Designing a minibinder for the probable acrEF/envCD operon repressor

The target is the probable acrEF/envCD operon repressor from Escherichia coli O157:H7.

Target sequence: MAKRTKAEALKTRQELIETAIAQFAQHGVSKTTLNDIADAANVTRGAIYWHFENKTQLFNEMWLQQPSLRELIQEHLTAGLEHDPFQQLREKLIVGLQYIAKIPRQQALLKILYHKCEFNDEMLAEGVIREKMGFNPQTLREVLQACQQQGCVANNLDLDVVMIIIDGAFSGIVQNWLMNMAGYDLYKQAPALVDNVLRMFMPDENITKLIHQTNELSVM

Starting binder: MTVEEFVEDAEETREATIRTLKLILRFIEKGDEESIENAKDTLEFIREYLEEYFEDFQEDAKELIEEIKEELNQ

Here is the predicted structure of the unmutated complex.
Amino acid sequence: MAKRTKAEALKTRQELIETAIAQFAQHGVSKTTLNDIADAANVTRGAIYWHFENKTQLFNEMWLQQPSLRELIQEHLTAGLEHDPFQQLREKLIVGLQYIAKIPRQQALLKILYHKCEFNDEMLAEGVIREKMGFNPQTLREVLQACQQQGCVANNLDLDVVMIIIDGAFSGIVQNWLMNMAGYDLYKQAPALVDNVLRMFMPDENITKLIHQTNELSVM
Amino acid sequence: MTVEEFVEDAEETREATIRTLKLILRFIEKGDEESIENAKDTLEFIREYLEEYFEDFQEDAKELIEEIKEELNQ
Repeated sequence: MAKRTKAEALKTRQELIETAIAQFAQHGVSKTTLNDIADAANVTRGAIYWHFENKTQLFNEMWLQQPSLRELIQEHLTAGLEHDPFQQLREKLIVGLQYIAKIPRQQALLKILYHKCEFNDEMLAEGVIREKMGFNPQTLREVLQACQQQGCVANNLDLDVVMIIIDGAFSGIVQNWLMNMAGYDLYKQAPALVDNVLRMFMPDENITKLIHQTNELSVM
Repeated sequence: MTVEEFVEDAEETREATIRTLKLILRFIEKGDEESIENAKDTLEFIREYLEEYFEDFQEDAKELIEEIKEELNQ
């Protein structure tokens, strides 16, 4: 006869969320039931229904409790780049890809987002989740404007177009890598990937400098 | 345990109990074999949980009462 305490019930709730992340990433959201999650976590069906009314509630809480990518990488960023917006932007994009390349929980969440979920009207909106897992549009615009003012990004570019390209490139790189993680080393390739994307927006004289920086990192 | 923590625990248990009983009723109304099995399992869980909860509630309340009595004697 199994007994439950309040402390065990509370621990079980978070364990169910972590189990759900693994199950969703492996089998897909539509193919995974609350009962499947309970079985994988070694708890009774009653225990999971004590915590969650349905799968959508669990799914939404999973995302709501997740810190943004910006929050997760903040401690890995170089201090003192406030006056170098181009290097600040470059570093955030590189470290973002490198964090994803090294952190299995982040990989699982992104697999769910990109490959394992058909979104419906009752789920947290896909756009809200994508923004949490990426970069803030307003902050990115401000950094790009500062880059134009300093001559690191060409002055004739429409920043709305630049933002669309950066967002598409970042998400596309991650989405495709998650489909075939053994295909290449995302951690090692992140500087080259980012530098080639940013090169599209640079004045000609700065492109030569960036190519040199990328070649130095790739020898590592 | 503080009085505030004791009250929060009681409020959370009340809310979860109400939500869970309503869910059990929806399983019964749906009525297929899986839903009825879910209802039975959930009912057994909530019965066991509440038994443990009320044992803890009684002990925690007694401890808080004794702590308050000690403060009043200072």

All structures and binding changes here are computational predictions rather than measurements.

1. What does A16Q+Y53E do to the starting binder, our baseline? Binder A16 rests against target W50, while binder Y53 has no steady partner. Result: predicted affinity is essentially unchanged, so the baseline stays. Q16 adds a hydrogen bond to W50's backbone, binder E53 touches target A2, and binder E12 pairs with target K6. Contacts lost by binder Y49 and E52 may offset these gains.

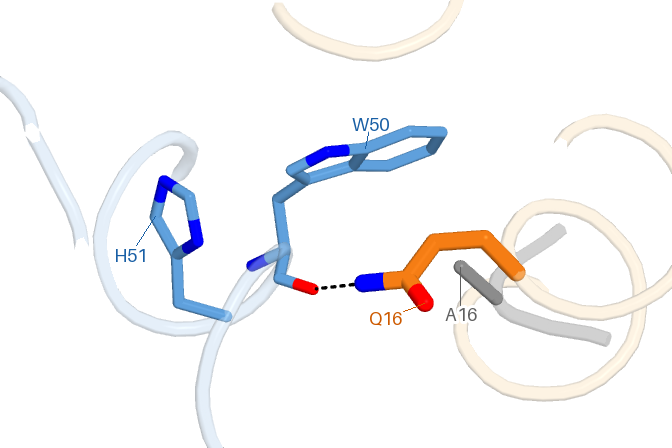
A16Q beside target W50 and H51, with the old side chain gray, the new one orange and target residues blue. Each close-up shows one of several predicted models, with close polar atoms joined by dashes; some don't hold up in repeat predictions, and the text doesn't count them.

2. How about L23F+F45L+E52W? Binder L23 touches target Y49 and E53, F45 covers target G46, A47 and W50, and E52 meets target K3 and T5. Result: predicted affinity decreases sharply. The binder has no reliable placement, though leucine may be too small to replace the flat ring of F45.

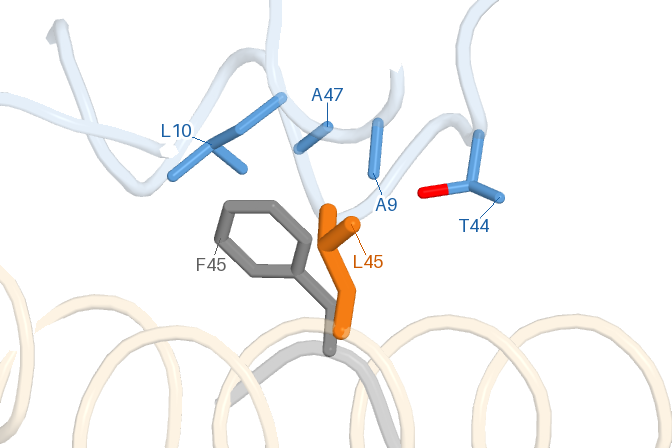
F45L near target A9, L10, T44 and A47, with the old binder overlaid on the new pose.

3. What happens with E34Y+E37D+F45D? Besides F45's packing, this involves binder E34, which grazes target N35 and R45, and E37, which forms a salt bridge with that arginine. Result: the design is predicted to bind far worse. Its pose is uncertain, but burying aspartate's charge against target W50 would probably be costly.

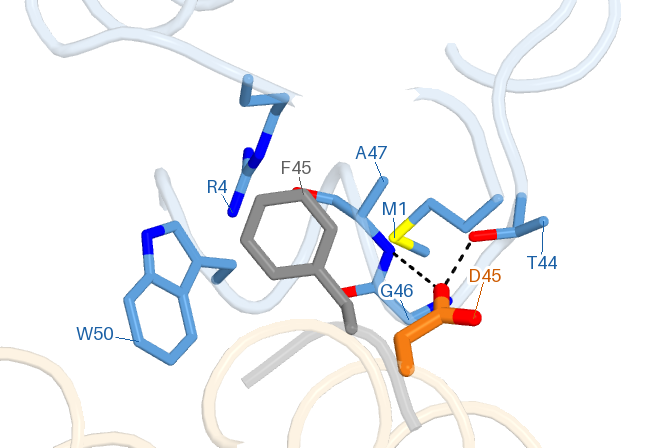
F45D near target G46, A47 and W50.

4. How does T17R+R19V+F45E fare? All three binder positions meet target W50: T17 faintly, R19 through a hydrogen bond to its backbone, and F45 by packing. Result: predicted affinity is much lower. No clear arrangement emerges. Valine's side chain cannot hydrogen-bond, and glutamate seems a poor substitute for a nonpolar ring.

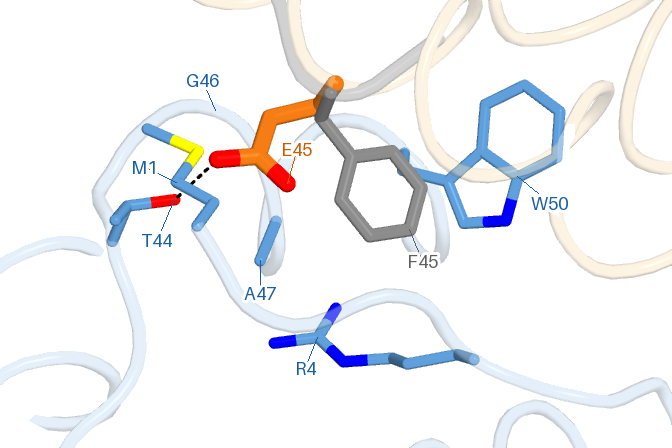
F45E near target G46, A47 and W50.

5. What about N38M+F45A? Binder N38 hydrogen-bonds to target N35 and R45 and touches target Y49, next to the patch under F45. Result: the pair is predicted to destabilize the complex greatly. The binding mode is unresolved, plausibly because a polar anchor and a large packing surface disappear together.

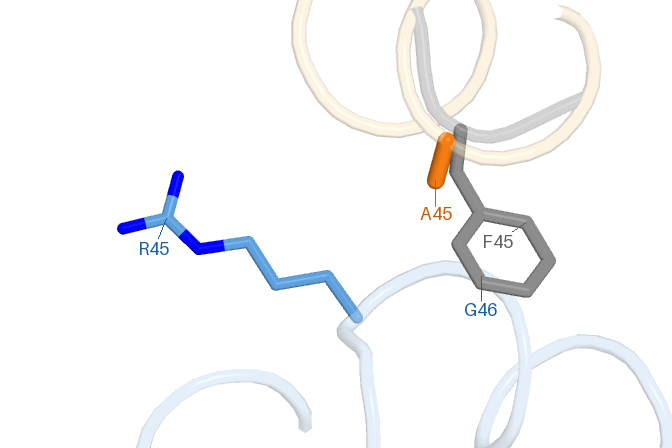
F45A near target R45 and G46, with the old binder overlaid on the new pose.

6. What follows from F27W+T42V+F45D? Binder F27 leans on target Y49, while T42 and F45 share target G46. Result: predicted affinity decreases steeply. New contacts cannot be assigned reliably, but the charge at position 45 is again a suspect.

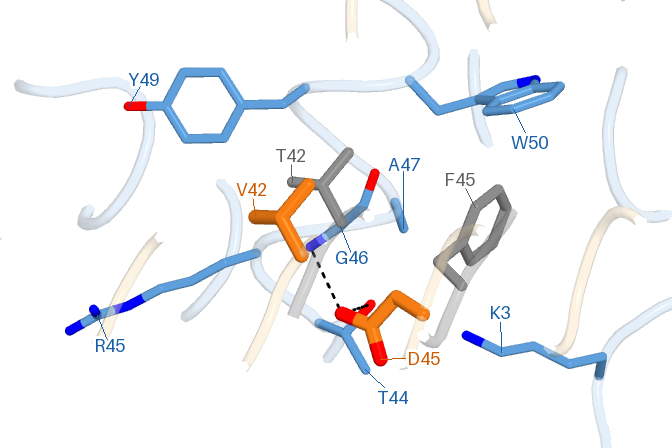
F45D+T42V near target G46, A47, Y49 and W50.

7. How does N38D+T42I compare? Binder N38 bonds to target N35 and R45, and T42 sits against target G46. Result: this design is predicted to bind worse. D38 forms a salt bridge with R45 and a hydrogen bond with target Y49, but loses N35. I42 contacts that tyrosine instead of G46, perhaps because it fits less easily against the glycine.

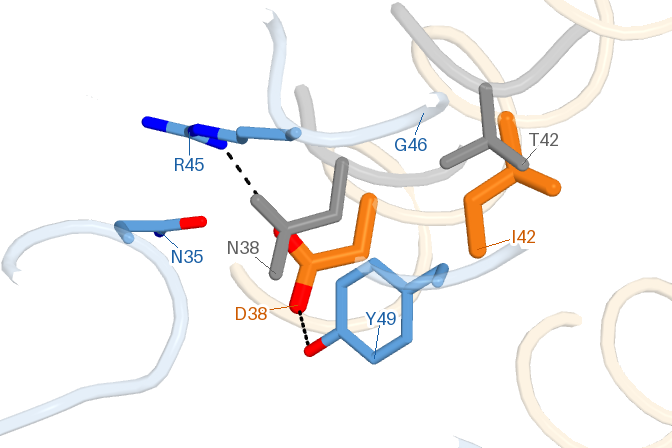
N38D+T42I near target N35, R45, G46 and Y49.

8. What does D9T+E12W+T42H do? Binder D9 forms a salt bridge with target K6, E12 has no regular contact, and T42 touches target G46. Result: predicted affinity is lower. The placement is uncertain. Removing two acids near K6 or crowding position 42 could be responsible.

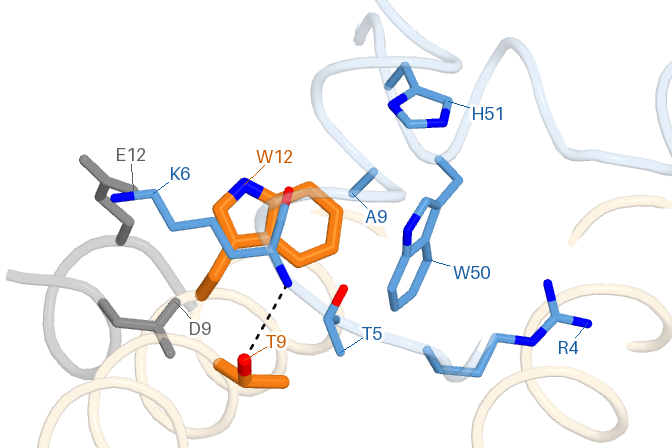
D9T+E12W near target K6, A9, W50 and H51.

9. And F45P+Y49F? Both binder rings touch target W50, and binder Y49 also reaches target K6 and A9. Result: the mutations are predicted to destabilize the complex severely. There is no dependable pose to inspect, but proline removes a ring and probably disrupts the binder's second helix.

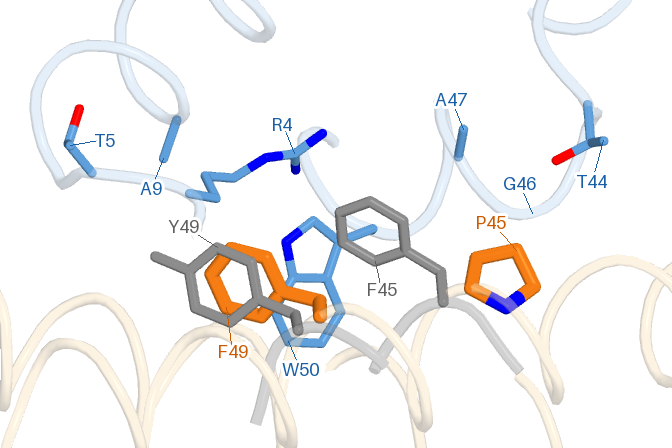
F45P+Y49F near target A9, G46, A47 and W50.

10. What comes of T20W+E37D+F45M? Binder T20 and F45 lie against target W50, and E37 pairs with target R45. Result: predicted affinity is far lower. With the geometry unresolved, possible causes include tryptophan's bulk, aspartate's shorter reach and methionine's lack of a flat face.

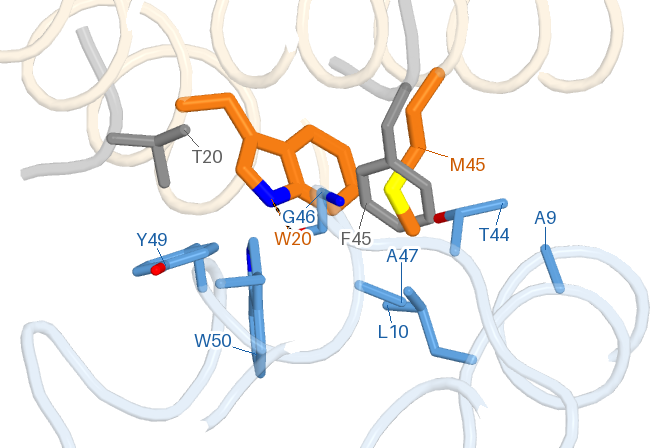
T20W+F45M near target G46, A47, Y49 and W50.

11. How about R19V+D41S+F45V? Binder R19 and F45 engage target W50, while D41 rests against target R45. Result: the binder is predicted to bind much worse. Its position is again unclear. Every design replacing F45 has fared badly, suggesting that the ring matters, although none changes it alone.

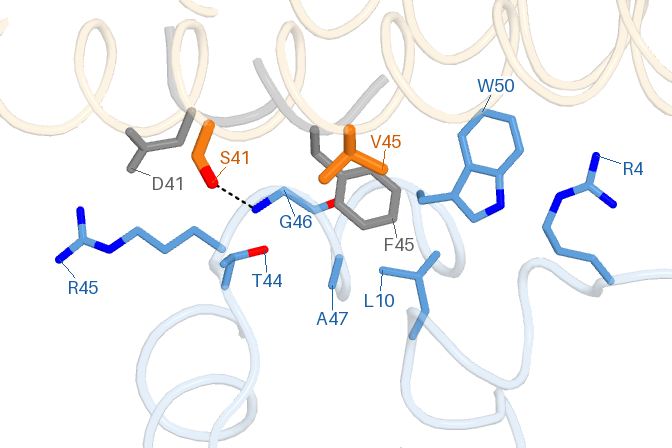
D41S+F45V near target R45, G46, A47 and W50.

12. What happens with N38D+Y49F+E52K? Binder N38 bonds to target N35 and R45, binder Y49 touches target K6, A9 and W50, and E52 meets target K3 and T5. Result: predicted affinity is about the same, and the starting binder remains the baseline. The pose shifts, with D38 pairing with R45, K52 pairing with target E8, and F49 touching T5 and W50. The new salt bridges may compensate for the contacts given up.

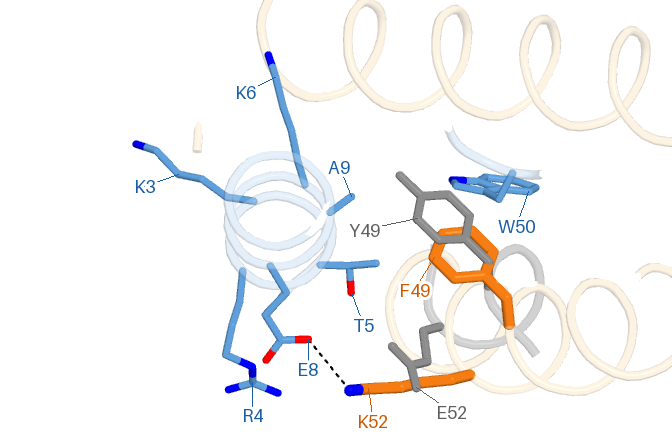
Y49F+E52K near target T5, K6, E8 and W50.

13. How does F27W+E52K fare? Binder F27 touches target Y49, while E52 contacts target K3 and hydrogen-bonds to the backbone of target T5. Result: predicted affinity decreases. W27 keeps its partner, but K52 only rests against T5, without the salt bridge of design 12. Binder N38 and Y49 also lose some packing, which may outweigh gains elsewhere.

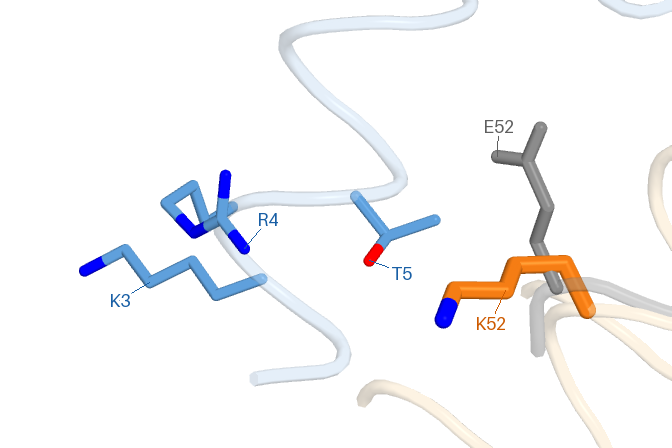
E52K near target K3, R4 and T5.

14. What does A16Q+I46M+Y53E do? Binder A16 and I46 both touch target W50, and Y53 has no lasting contact. Result: predicted affinity increases, and this becomes the baseline. Q16 hydrogen-bonds to W50's backbone, M46 packs against that tryptophan, and binder E53 and E12 form salt bridges with target K6. Only I46M separates this from design 1, so it makes the difference in this background, perhaps because flexible methionine fits W50 better than branched isoleucine.

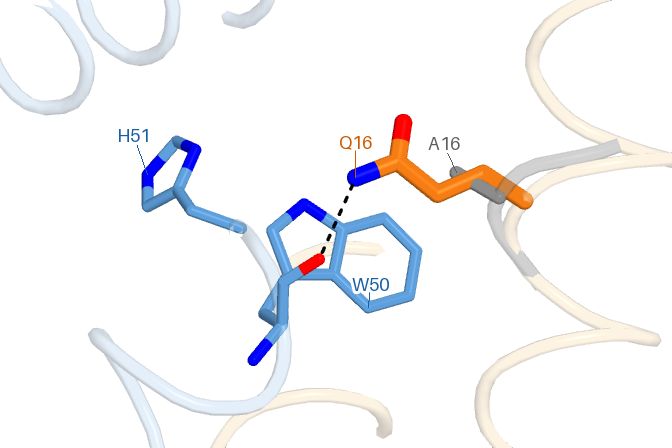
A16Q near target W50 and H51.

15. What about adding R14S+K40I+D41S? Of these binder residues, only D41 has a steady partner, target R45. Result: the design is predicted to bind better, and all three mutations join the baseline. S41 hydrogen-bonds to the backbone of target G46, while binder D9, E37 and N38 regain polar links to target K6, R45 and N35, respectively. S14 and I40 make no steady contact, so the small serine at 41 is the likeliest contributor, though it is not tested alone.

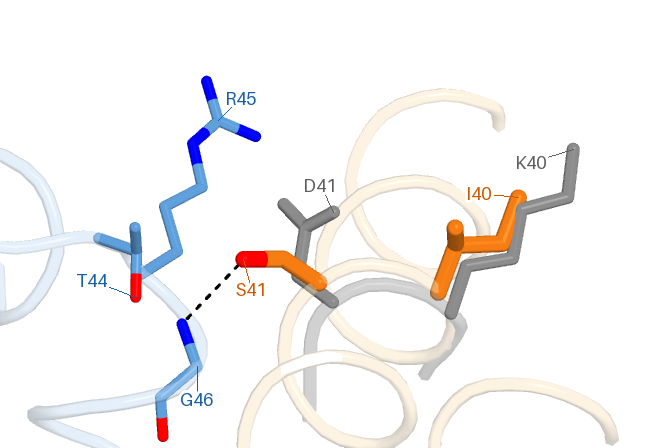
K40I+D41S with target T44, R45 and G46.

16. How does D9E+E12D+N38H compare? Binder D9 and E12 pair with target K6, and N38 now hydrogen-bonds to target N35, R45 and Y49. Result: predicted affinity is much lower. E9 holds on to K6, but D12 loses it, probably for lack of reach. H38 still touches target Y49 but makes none of asparagine's hydrogen bonds. Both losses plausibly contribute.

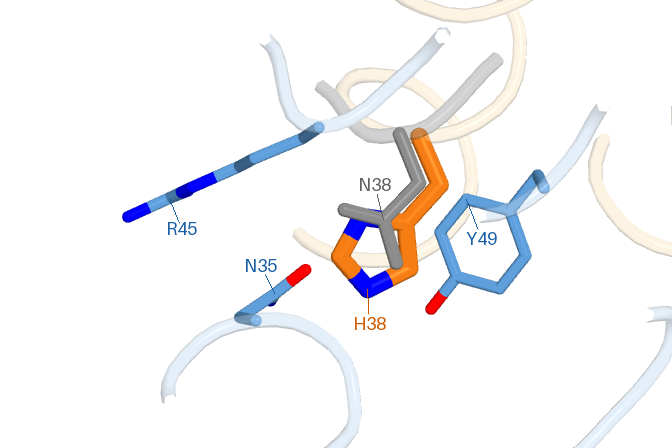
N38H near target N35, R45 and Y49.

17. What follows from N38D+T42Y+E53D? Binder N38 bonds to target N35, R45 and Y49, T42 now touches that same tyrosine, and binder E53 pairs with target K6. Result: the combination is predicted to destabilize the complex strongly. No trustworthy pose emerges. Since N38D is tolerated in design 12, bulk at 42 or a shorter acid at 53 may matter more.

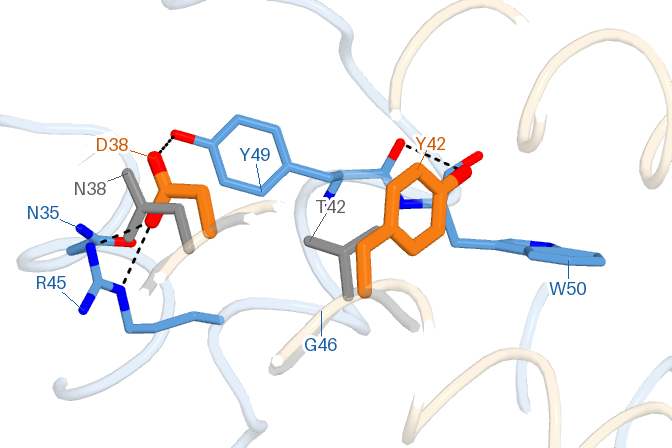
N38D+T42Y near target N35, R45, G46 and Y49.

18. What does E8K+E67D do? Neither binder residue consistently touches the target. Result: predicted affinity is slightly higher, and both mutations are kept. The new side chains have no steady partners either, so contacts do not explain this small gain.

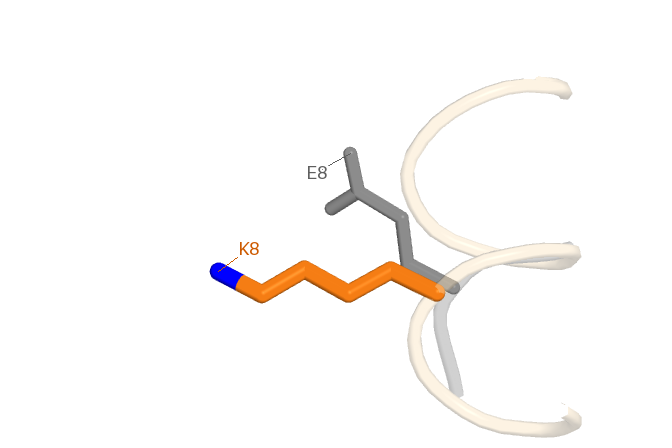
Binder mutation E8K, with no target residue close enough to show.

Design 18 is the best overall, carrying E8K+R14S+A16Q+K40I+D41S+I46M+Y53E+E67D. It is predicted to bind far better than the starting binder, with moderate confidence in the modelled interface.

Final binder: MTVEEFVKDAEETSEQTIRTLKLILRFIEKGDEESIENAISTLEFMREYLEEEFEDFQEDAKELIEDIKEELNQ

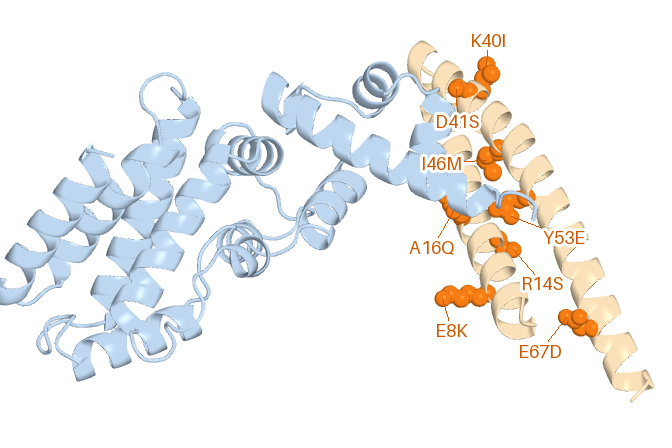
The final complex, with the target pale blue, the binder pale orange and mutated side chains as orange spheres.

What does this target want from a binder? The predictions favor close packing around target W50 from binder T20, F45, M46 and Y49, with Q16 hydrogen-bonding to its backbone. Phenylalanine at 45, which also covers target G46 and A47, appears central, and flexible methionine suits 46. Target Y49 offers a second packing site, served by nonpolar binder L23 and F27 and compact T42.

Around this core, the predictions favor well-placed polar groups: asparagine at binder position 38 for target N35, R45 and Y49, and serine at 41 for the backbone of target G46. Binder acids E12, E37 and D60 complement target K6, R45 and R4, respectively, while binder R26 pairs with target E53.

They argue against replacing binder F45, enlarging T42, giving up the hydrogen bonds at 38, or shortening the glutamates that reach the target's positive charges. These cautions all come from combined mutations, so each position's share remains an inference.